Side-chain replacements in a minibinder against ribonuclease VapC17

The target was ribonuclease VapC17 from the Terrabacteria group, modelled with this sequence: MTTWILDKSAHVRLVAGATPPAGIDLTDLAICDIGELEWLYSARSATDYDSQQTSLRAYQILRAPSDIFDRVRHLQRDLAHHRGMWHRTPLPDLFIAETALHHRAGVLHHDRDYKRIAVVRPGFQACELSRGR

Its site combined hydrophobic and polar residues from helices and adjoining loops. The starting binder, a helical protein of 74 residues, had this sequence: QSPSAEYVLLYSARVAKALKEGTATQQDILDLADFYVDQLKDSGARQELKDVADEVFKDFPDVANFVKEALLAQ

Predicted complex (target, then binder):
Amino acid sequence: MTTWILDKSAHVRLVAGATPPAGIDLTDLAICDIGELEWLYSARSATDYDSQQTSLRAYQILRAPSDIFDRVRHLQRDLAHHRGMWHRTPLPDLFIAETALHHRAGVLHHDRDYKRIAVVRPGFQACELSRGR
Amino acid sequence: QSPSAEYVLLYSARVAKALKEGTATQQDILDLADFYVDQLKDSGARQELKDVADEVFKDFPDVANFVKEALLAQ
Repeated sequence: MTTWILDKSAHVRLVAGATPPAGIDLTDLAICDIGELEWLYSARSATDYDSQQTSLRAYQILRAPSDIFDRVRHLQRDLAHHRGMWHRTPLPDLFIAETALHHRAGVLHHDRDYKRIAVVRPGFQACELSRGR
Repeated sequence: QSPSAEYVLLYSARVAKALKEGTATQQDILDLADFYVDQLKDSGARQELKDVADEVFKDFPDVANFVKEALLAQ
């Protein structure tokens, strides 16, 4: 059974009522440390921040490994060496991907940034939420 | 369905899985009840939950039963 980390775009769709793709169960869904911070960034007040943080208790939280910055640095370097300006892949995507790899989890998303990561990390799984609805 | 309803559904699914796996504690059940009350932003919801648990947790009957049992034991 594979755990699927929601990126922000997939999280928005899920709480708006989108159904996970076939083969992904509600109990398979998680968020990670950087994903929590990205979600809370959008809070409109301290009260909203605290309310949103409480709502995130609905998810399993997958923690970044202690060497996450080393892993992200290596991923960024591998992207730079693979093609063009691929090292400019957004930092949150790199942290999410390396956290997912650490937990042998996939990433559920509504964003194409993860295709580059999958090229340089063949074990990385990504699936788009917007399909199948 | 509202975002609060989606979050309650998600949390309930995790507790239901833990119950089937034999890893759920009584505190896990009480935490779910408190989470539901928090999502409704209504302090009276905990008292009402004893009466409405079967509807609230209709997708997970075992969860509903354990919630009622845990709240009656308090």

Binder helix 1 lay against target His11, Leu14, Val15, Leu26, Thr27 and Arg57 to Tyr59, while helix 2 met target Ser51, Thr54, Ser55, Arg57 and Ala58. All structures and all effects on binding described here were computed, not measured.

1. R14Y replaced binder Arg14, which hydrogen-bonded to the backbone of target Arg57 and Ala58 and lay against Tyr59. Predicted binding was greatly reduced relative to the starting design, which remained the reference. The mutant could not be placed reliably on the target, probably because tyrosine could not reproduce the backbone bonds of the flexible arginine.

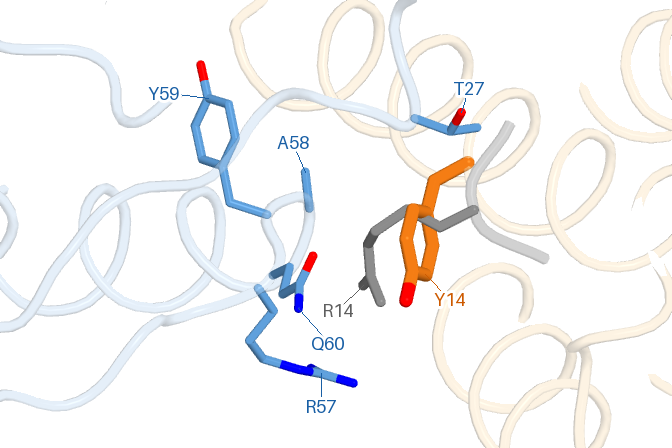
R14Y overlaid on the reference pose, with the old side chain gray, the new one orange, and target Thr27 and Arg57 to Gln60 blue. Each close-up shows one of several predicted models, with close polar atoms joined by dashes; the description keeps to bonds found in a majority of the models.

2. L10V shortened binder Leu10, which contacted target Leu14, Leu26 and Tyr59. Predicted binding was greatly improved, and this mutant became the reference. Val10 sat against target Ala58 and Tyr59, where a smaller hydrophobic group may have let helix 1 settle more comfortably.

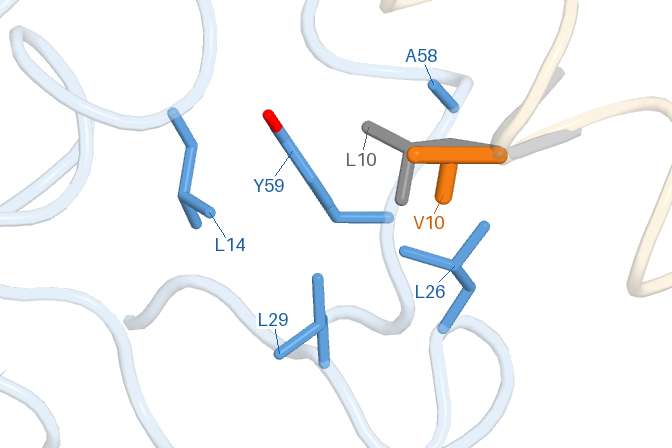
L10V among target Leu14, Leu26, Leu29, Ala58 and Tyr59.

3. Y7F removed the hydroxyl of binder Tyr7, a residue that hydrogen-bonded to target His11 and touched Val15, Ser55, Ala58 and Tyr59. The mutant was expected to be a weaker binder. Phe7 kept much of the packing and reached target Trp39 and Leu56, but lost the His11 bond, a likely cause. The bond to target Ser51 also passed from binder Asp42 to Lys41.

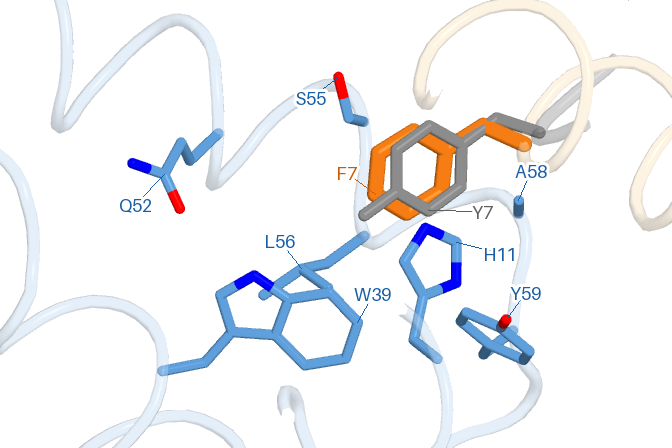
Y7F with target His11, Trp39, Ser55, Leu56 and Tyr59.

4. L9Y+D42L changed binder Leu9, which rested on target Leu26, and binder Asp42, which hydrogen-bonded to target Ser51. Predicted binding was much weaker. No dependable complex emerged, so contacts could not show which replacement was responsible.

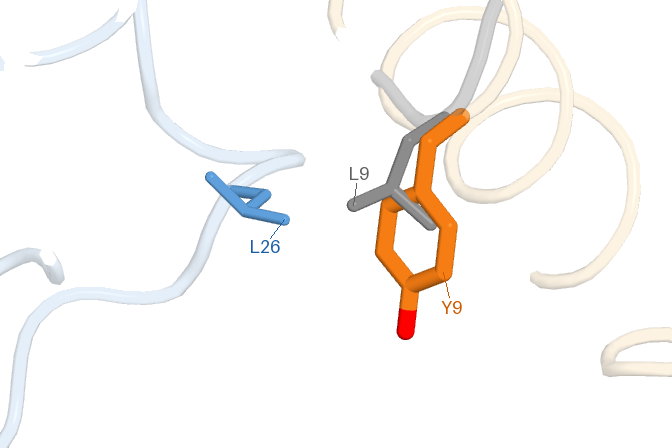
L9Y beside target Leu26.

5. R14L replaced binder Arg14, which in this reference touched target Thr27 and bonded to the backbone of Arg57 and Ala58. Predicted binding was sharply reduced, and the binder's placement became uncertain. Leucine has no side-chain hydrogen-bond donor, which again suggested a need for arginine's polar reach.

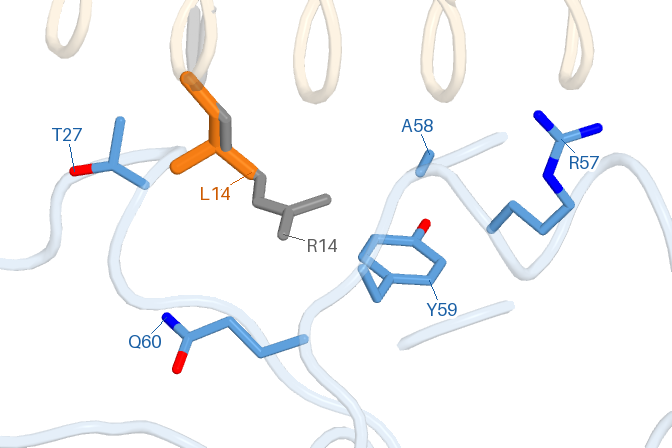
R14L overlaid on the reference pose, near target Thr27, Arg57 and Ala58.

6. L9Y+D38E altered binder Leu9, next to target Leu26, and binder Asp38, which touched target Thr54 and formed a salt bridge with Arg57. Predicted binding was reduced. Tyr9 and Glu38 kept the packing partners, but the salt bridge disappeared, and binder Pro3 took over from Glu6 against target Val15. The longer acid may have misplaced its charge, although neither replacement was tested alone.

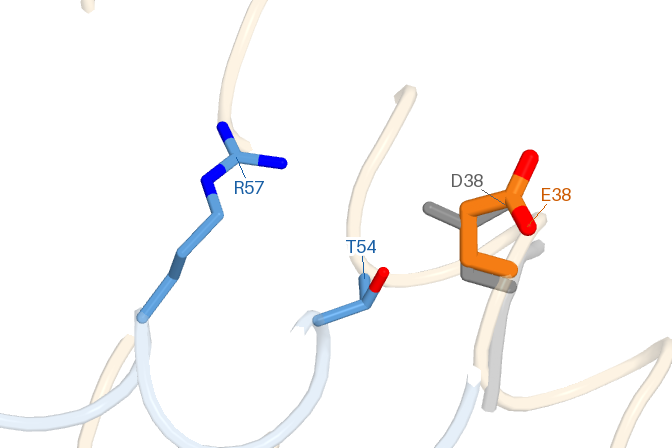
D38E with target Thr54 and Arg57.

7. F35H exchanged binder Phe35, the helix 2 ring lying over target Ser55, Arg57 and Ala58. The mutant was expected to be a much weaker binder and had no well-defined bound position. The smaller, more polar histidine presumably covered this surface poorly.

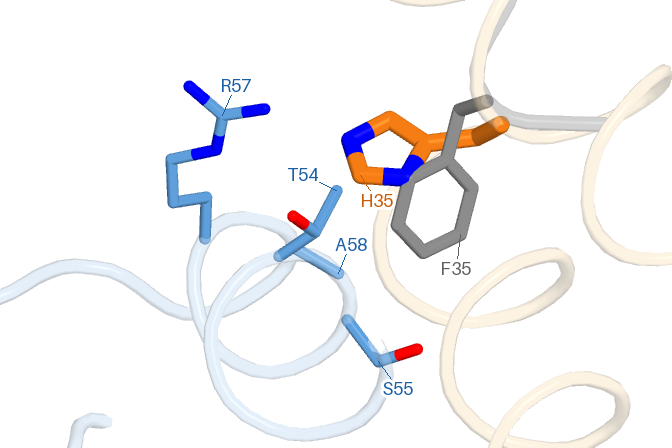
F35H near target Thr54, Ser55, Arg57 and Ala58.

8. Y7F+A13R changed binder Tyr7, the hydrogen-bond partner of target His11, and binder Ala13, which touched target Leu26. Predicted binding was greatly reduced. Phe7 again lacked the bond, and Arg13 only grazed target Leu26 and Thr27. Because Y7F alone had cost less, the arginine probably added to the loss, perhaps through its bulk.

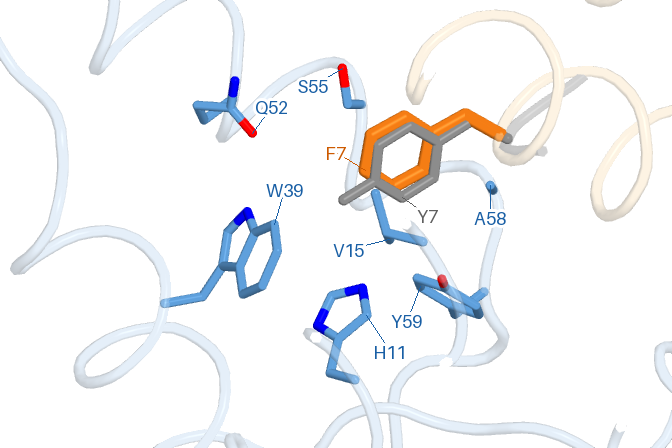
Y7F with target His11, Val15, Ser55, Ala58 and Tyr59.

9. V10W enlarged binder Val10, which sat against target Ala58 and Tyr59. Predicted binding was far weaker, with no credible docked arrangement. Together with valine's advantage over leucine, this suggested limited room at this position.

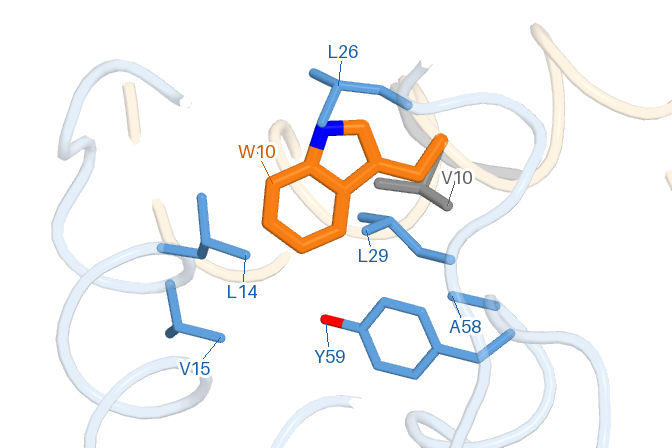
V10W among target Leu14, Leu26, Leu29, Ala58 and Tyr59.

10. E6L+L9R replaced binder Glu6 and Leu9, which contacted target Val15 and Leu26, respectively. Predicted binding was improved, and both replacements joined L10V in the reference. Binder Leu6 covered target Leu14 as well as Val15, and Arg9 retained the Leu26 contact. Binder Pro3 replaced Tyr7 against target Val15, while Val10 reached target Leu26. A nonpolar residue plausibly suited the Leu14 and Val15 patch better than an acid, but the two contributions were not separated.

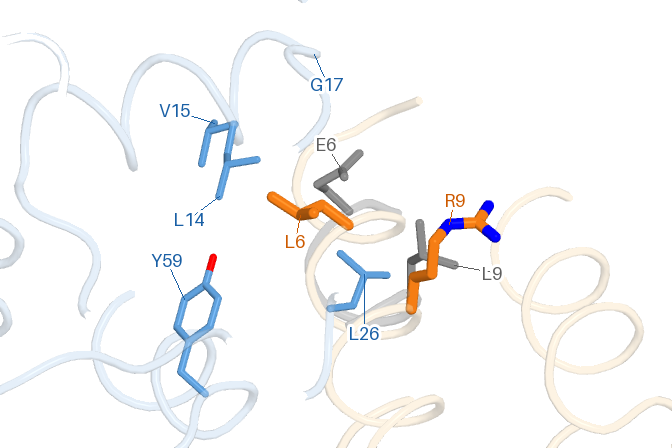
E6L+L9R with target Leu14, Val15, Leu26 and Tyr59.

11. P3V+A13N changed binder Pro3, on target Val15, and binder Ala13, now only brushing target Leu26 and Thr27. The mutant was expected to be a weaker binder. Both new residues kept similar contacts, although binder Lys17 left target Thr27. The contacts offered no clear explanation.

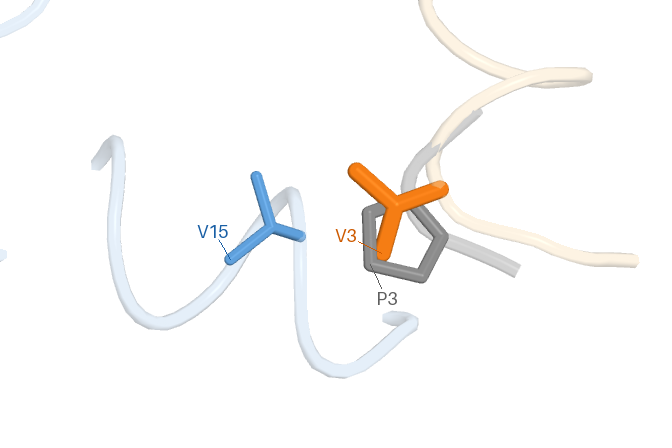
P3V beside target Val15.

12. Y11W+Q39T replaced binder Tyr11, which leaned on target Arg57 and Ala58, and binder Gln39, which hydrogen-bonded to target Ser55. Predicted binding was much reduced. Trp11 kept the same partners, but Thr39 made no lasting contact. Binder Phe35 shifted from target Ala58 to Thr54, which binder Asp38 no longer touched. Threonine was probably too short to reach Ser55, though the larger ring may also have disturbed helix 2.

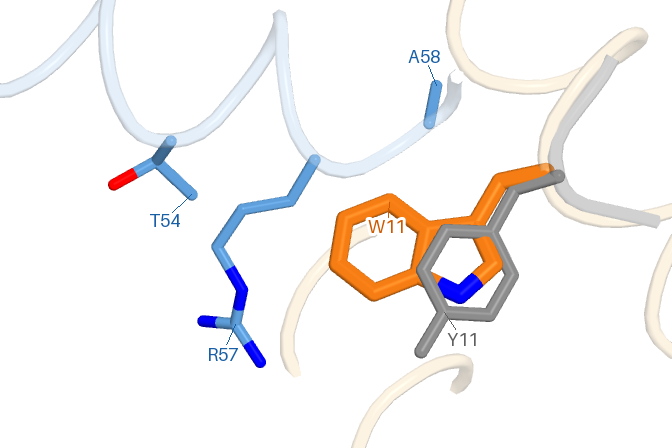
Y11W near target Thr54, Arg57 and Ala58.

13. Y7K put lysine in place of binder Tyr7, which bonded to target His11 and lay against Ser55, Ala58 and Tyr59. A far weaker binder was expected. Lys7 touched target Trp39 and hydrogen-bonded to Ser55, abandoning His11, Ala58 and Tyr59, and binder Val10, Tyr11 and Arg14 also lost some packing. A flexible, charged chain apparently could not fill the ring's place.

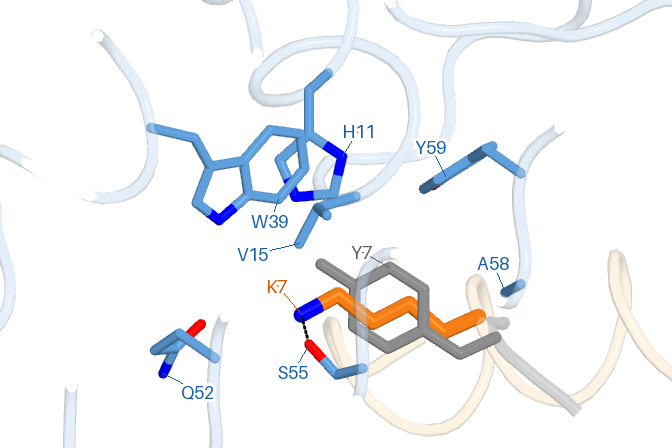
Y7K with target His11, Trp39, Ser55, Ala58 and Tyr59.

14. V10L+K17R changed binder Val10, which contacted target Leu26, Ala58 and Tyr59, and binder Lys17, which touched target Thr27. Predicted binding was weaker. Leu10 nevertheless kept the same partners, and Arg17 hydrogen-bonded to target Thr27 and reached Met1. The result fitted the earlier preference for valine, although an effect of K17R could not be excluded.

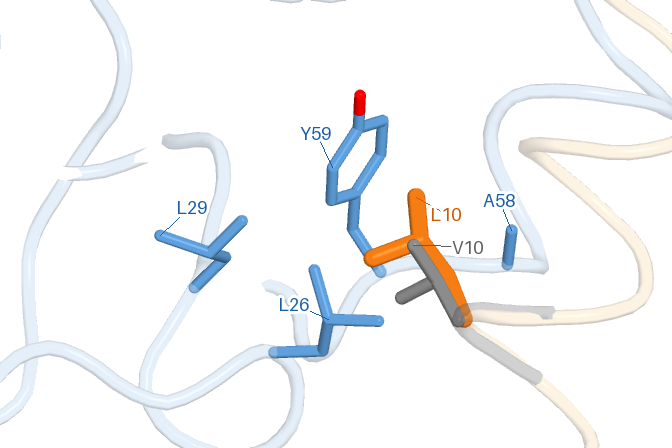
V10L among target Leu26, Leu29, Ala58 and Tyr59.

15. L6Y+D42I replaced binder Leu6, on target Leu14 and Val15, and binder Asp42, hydrogen-bonded to target Ser51. The mutant was expected to be a stronger binder and became the reference. Tyr6 kept the hydrophobic contacts while also touching and hydrogen-bonding to target Tyr59. Ile42 traded the polar bond for packing against target Ser51 and Thr54. Broader coverage at either position could have explained the gain.

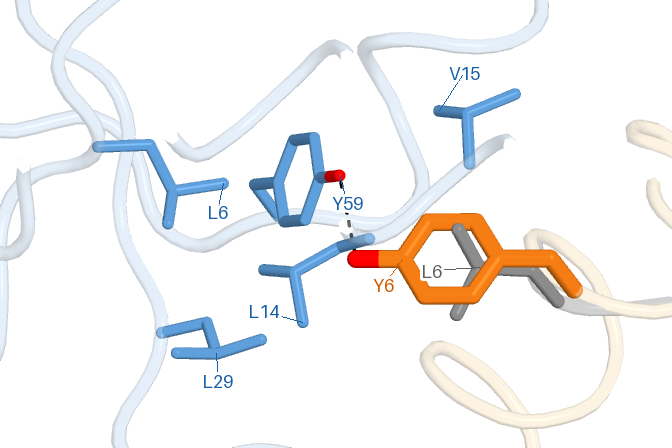
Binder L6Y with target Leu14, Val15, Leu29 and Tyr59.

16. V52I enlarged binder Val52, a helix 3 residue without persistent target contact. Predicted binding was essentially unchanged, and the reference was kept. Ile52 also stayed off the interface, the likely reason, although binder Arg9 lost contact with target Leu26 and binder Ile42 with target Thr54.

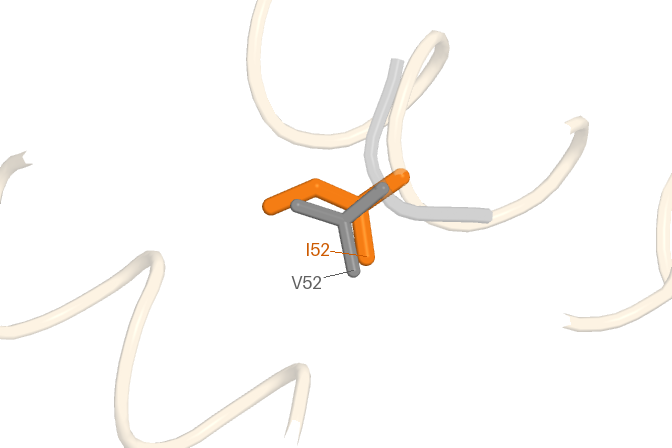
V52I, with no target residue near enough to be drawn.

17. Y7N+D38N changed binder Tyr7, which bonded to target His11 and contacted Ser55, Ala58 and Tyr59, and binder Asp38, which touched target Thr54 and paired with Arg57. Predicted binding was greatly reduced. Asn7 hydrogen-bonded to target His11 and Tyr59 but lacked the ring's packing, and Asn38 kept Thr54 without the salt bridge. Binder Tyr6 also lost target Tyr59. Hydrogen bonds alone seemed insufficient at position 7, although the missing charge may have shared the blame.

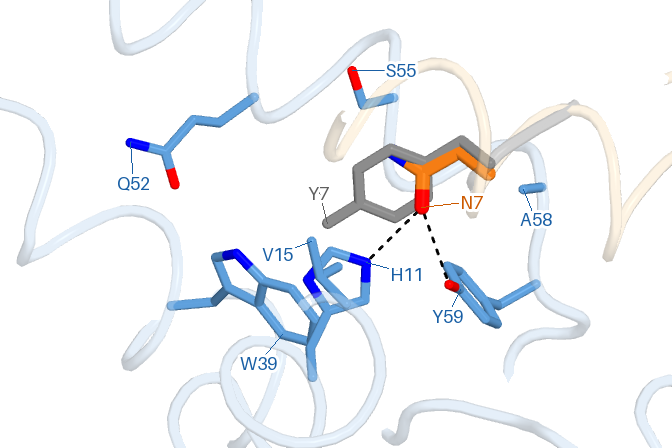
Y7N with target His11, Ser55, Ala58 and Tyr59.

The best design overall was mutant 15, which carried E6Y+L9R+L10V+D42I relative to the start. Its predicted binding was much stronger than that of the starting design, and its interface was modelled with confidence. Its sequence was: QSPSAYYVRVYSARVAKALKEGTATQQDILDLADFYVDQLKISGARQELKDVADEVFKDFPDVANFVKEALLAQ

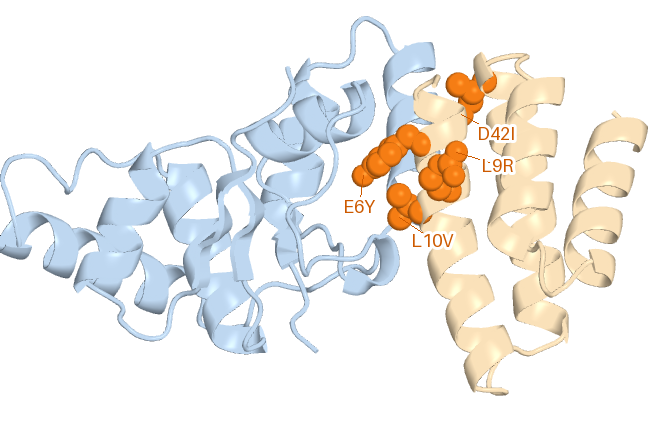
The final complex, with the target pale blue, the binder pale orange and the side chains of E6Y+L9R+L10V+D42I as orange spheres.

The predictions favored an interface centred on target Ala58 and Tyr59. On binder helix 1, they called for a compact hydrophobic valine at position 10, a tyrosine at 7 offering both ring packing and a hydrogen bond to target His11, and an arginine at 14 reaching the target backbone. On helix 2, they preferred phenylalanine to histidine at 35.

Evidence from paired replacements was less direct. It favored leucine or tyrosine at binder position 6 over target Leu14 and Val15, aspartate at 38 opposite target Arg57, and glutamine at 39 within reach of target Ser55. Binder Arg9 and Ile42 each belonged to a favorable pair, and binder Tyr11 remained against target Arg57 and Ala58. The predictions disfavored bulk at binder position 10 and probably at 13, removal of the ring or hydroxyl at 7, a polar ring at 35, and side chains at 14 that could not make the backbone bonds.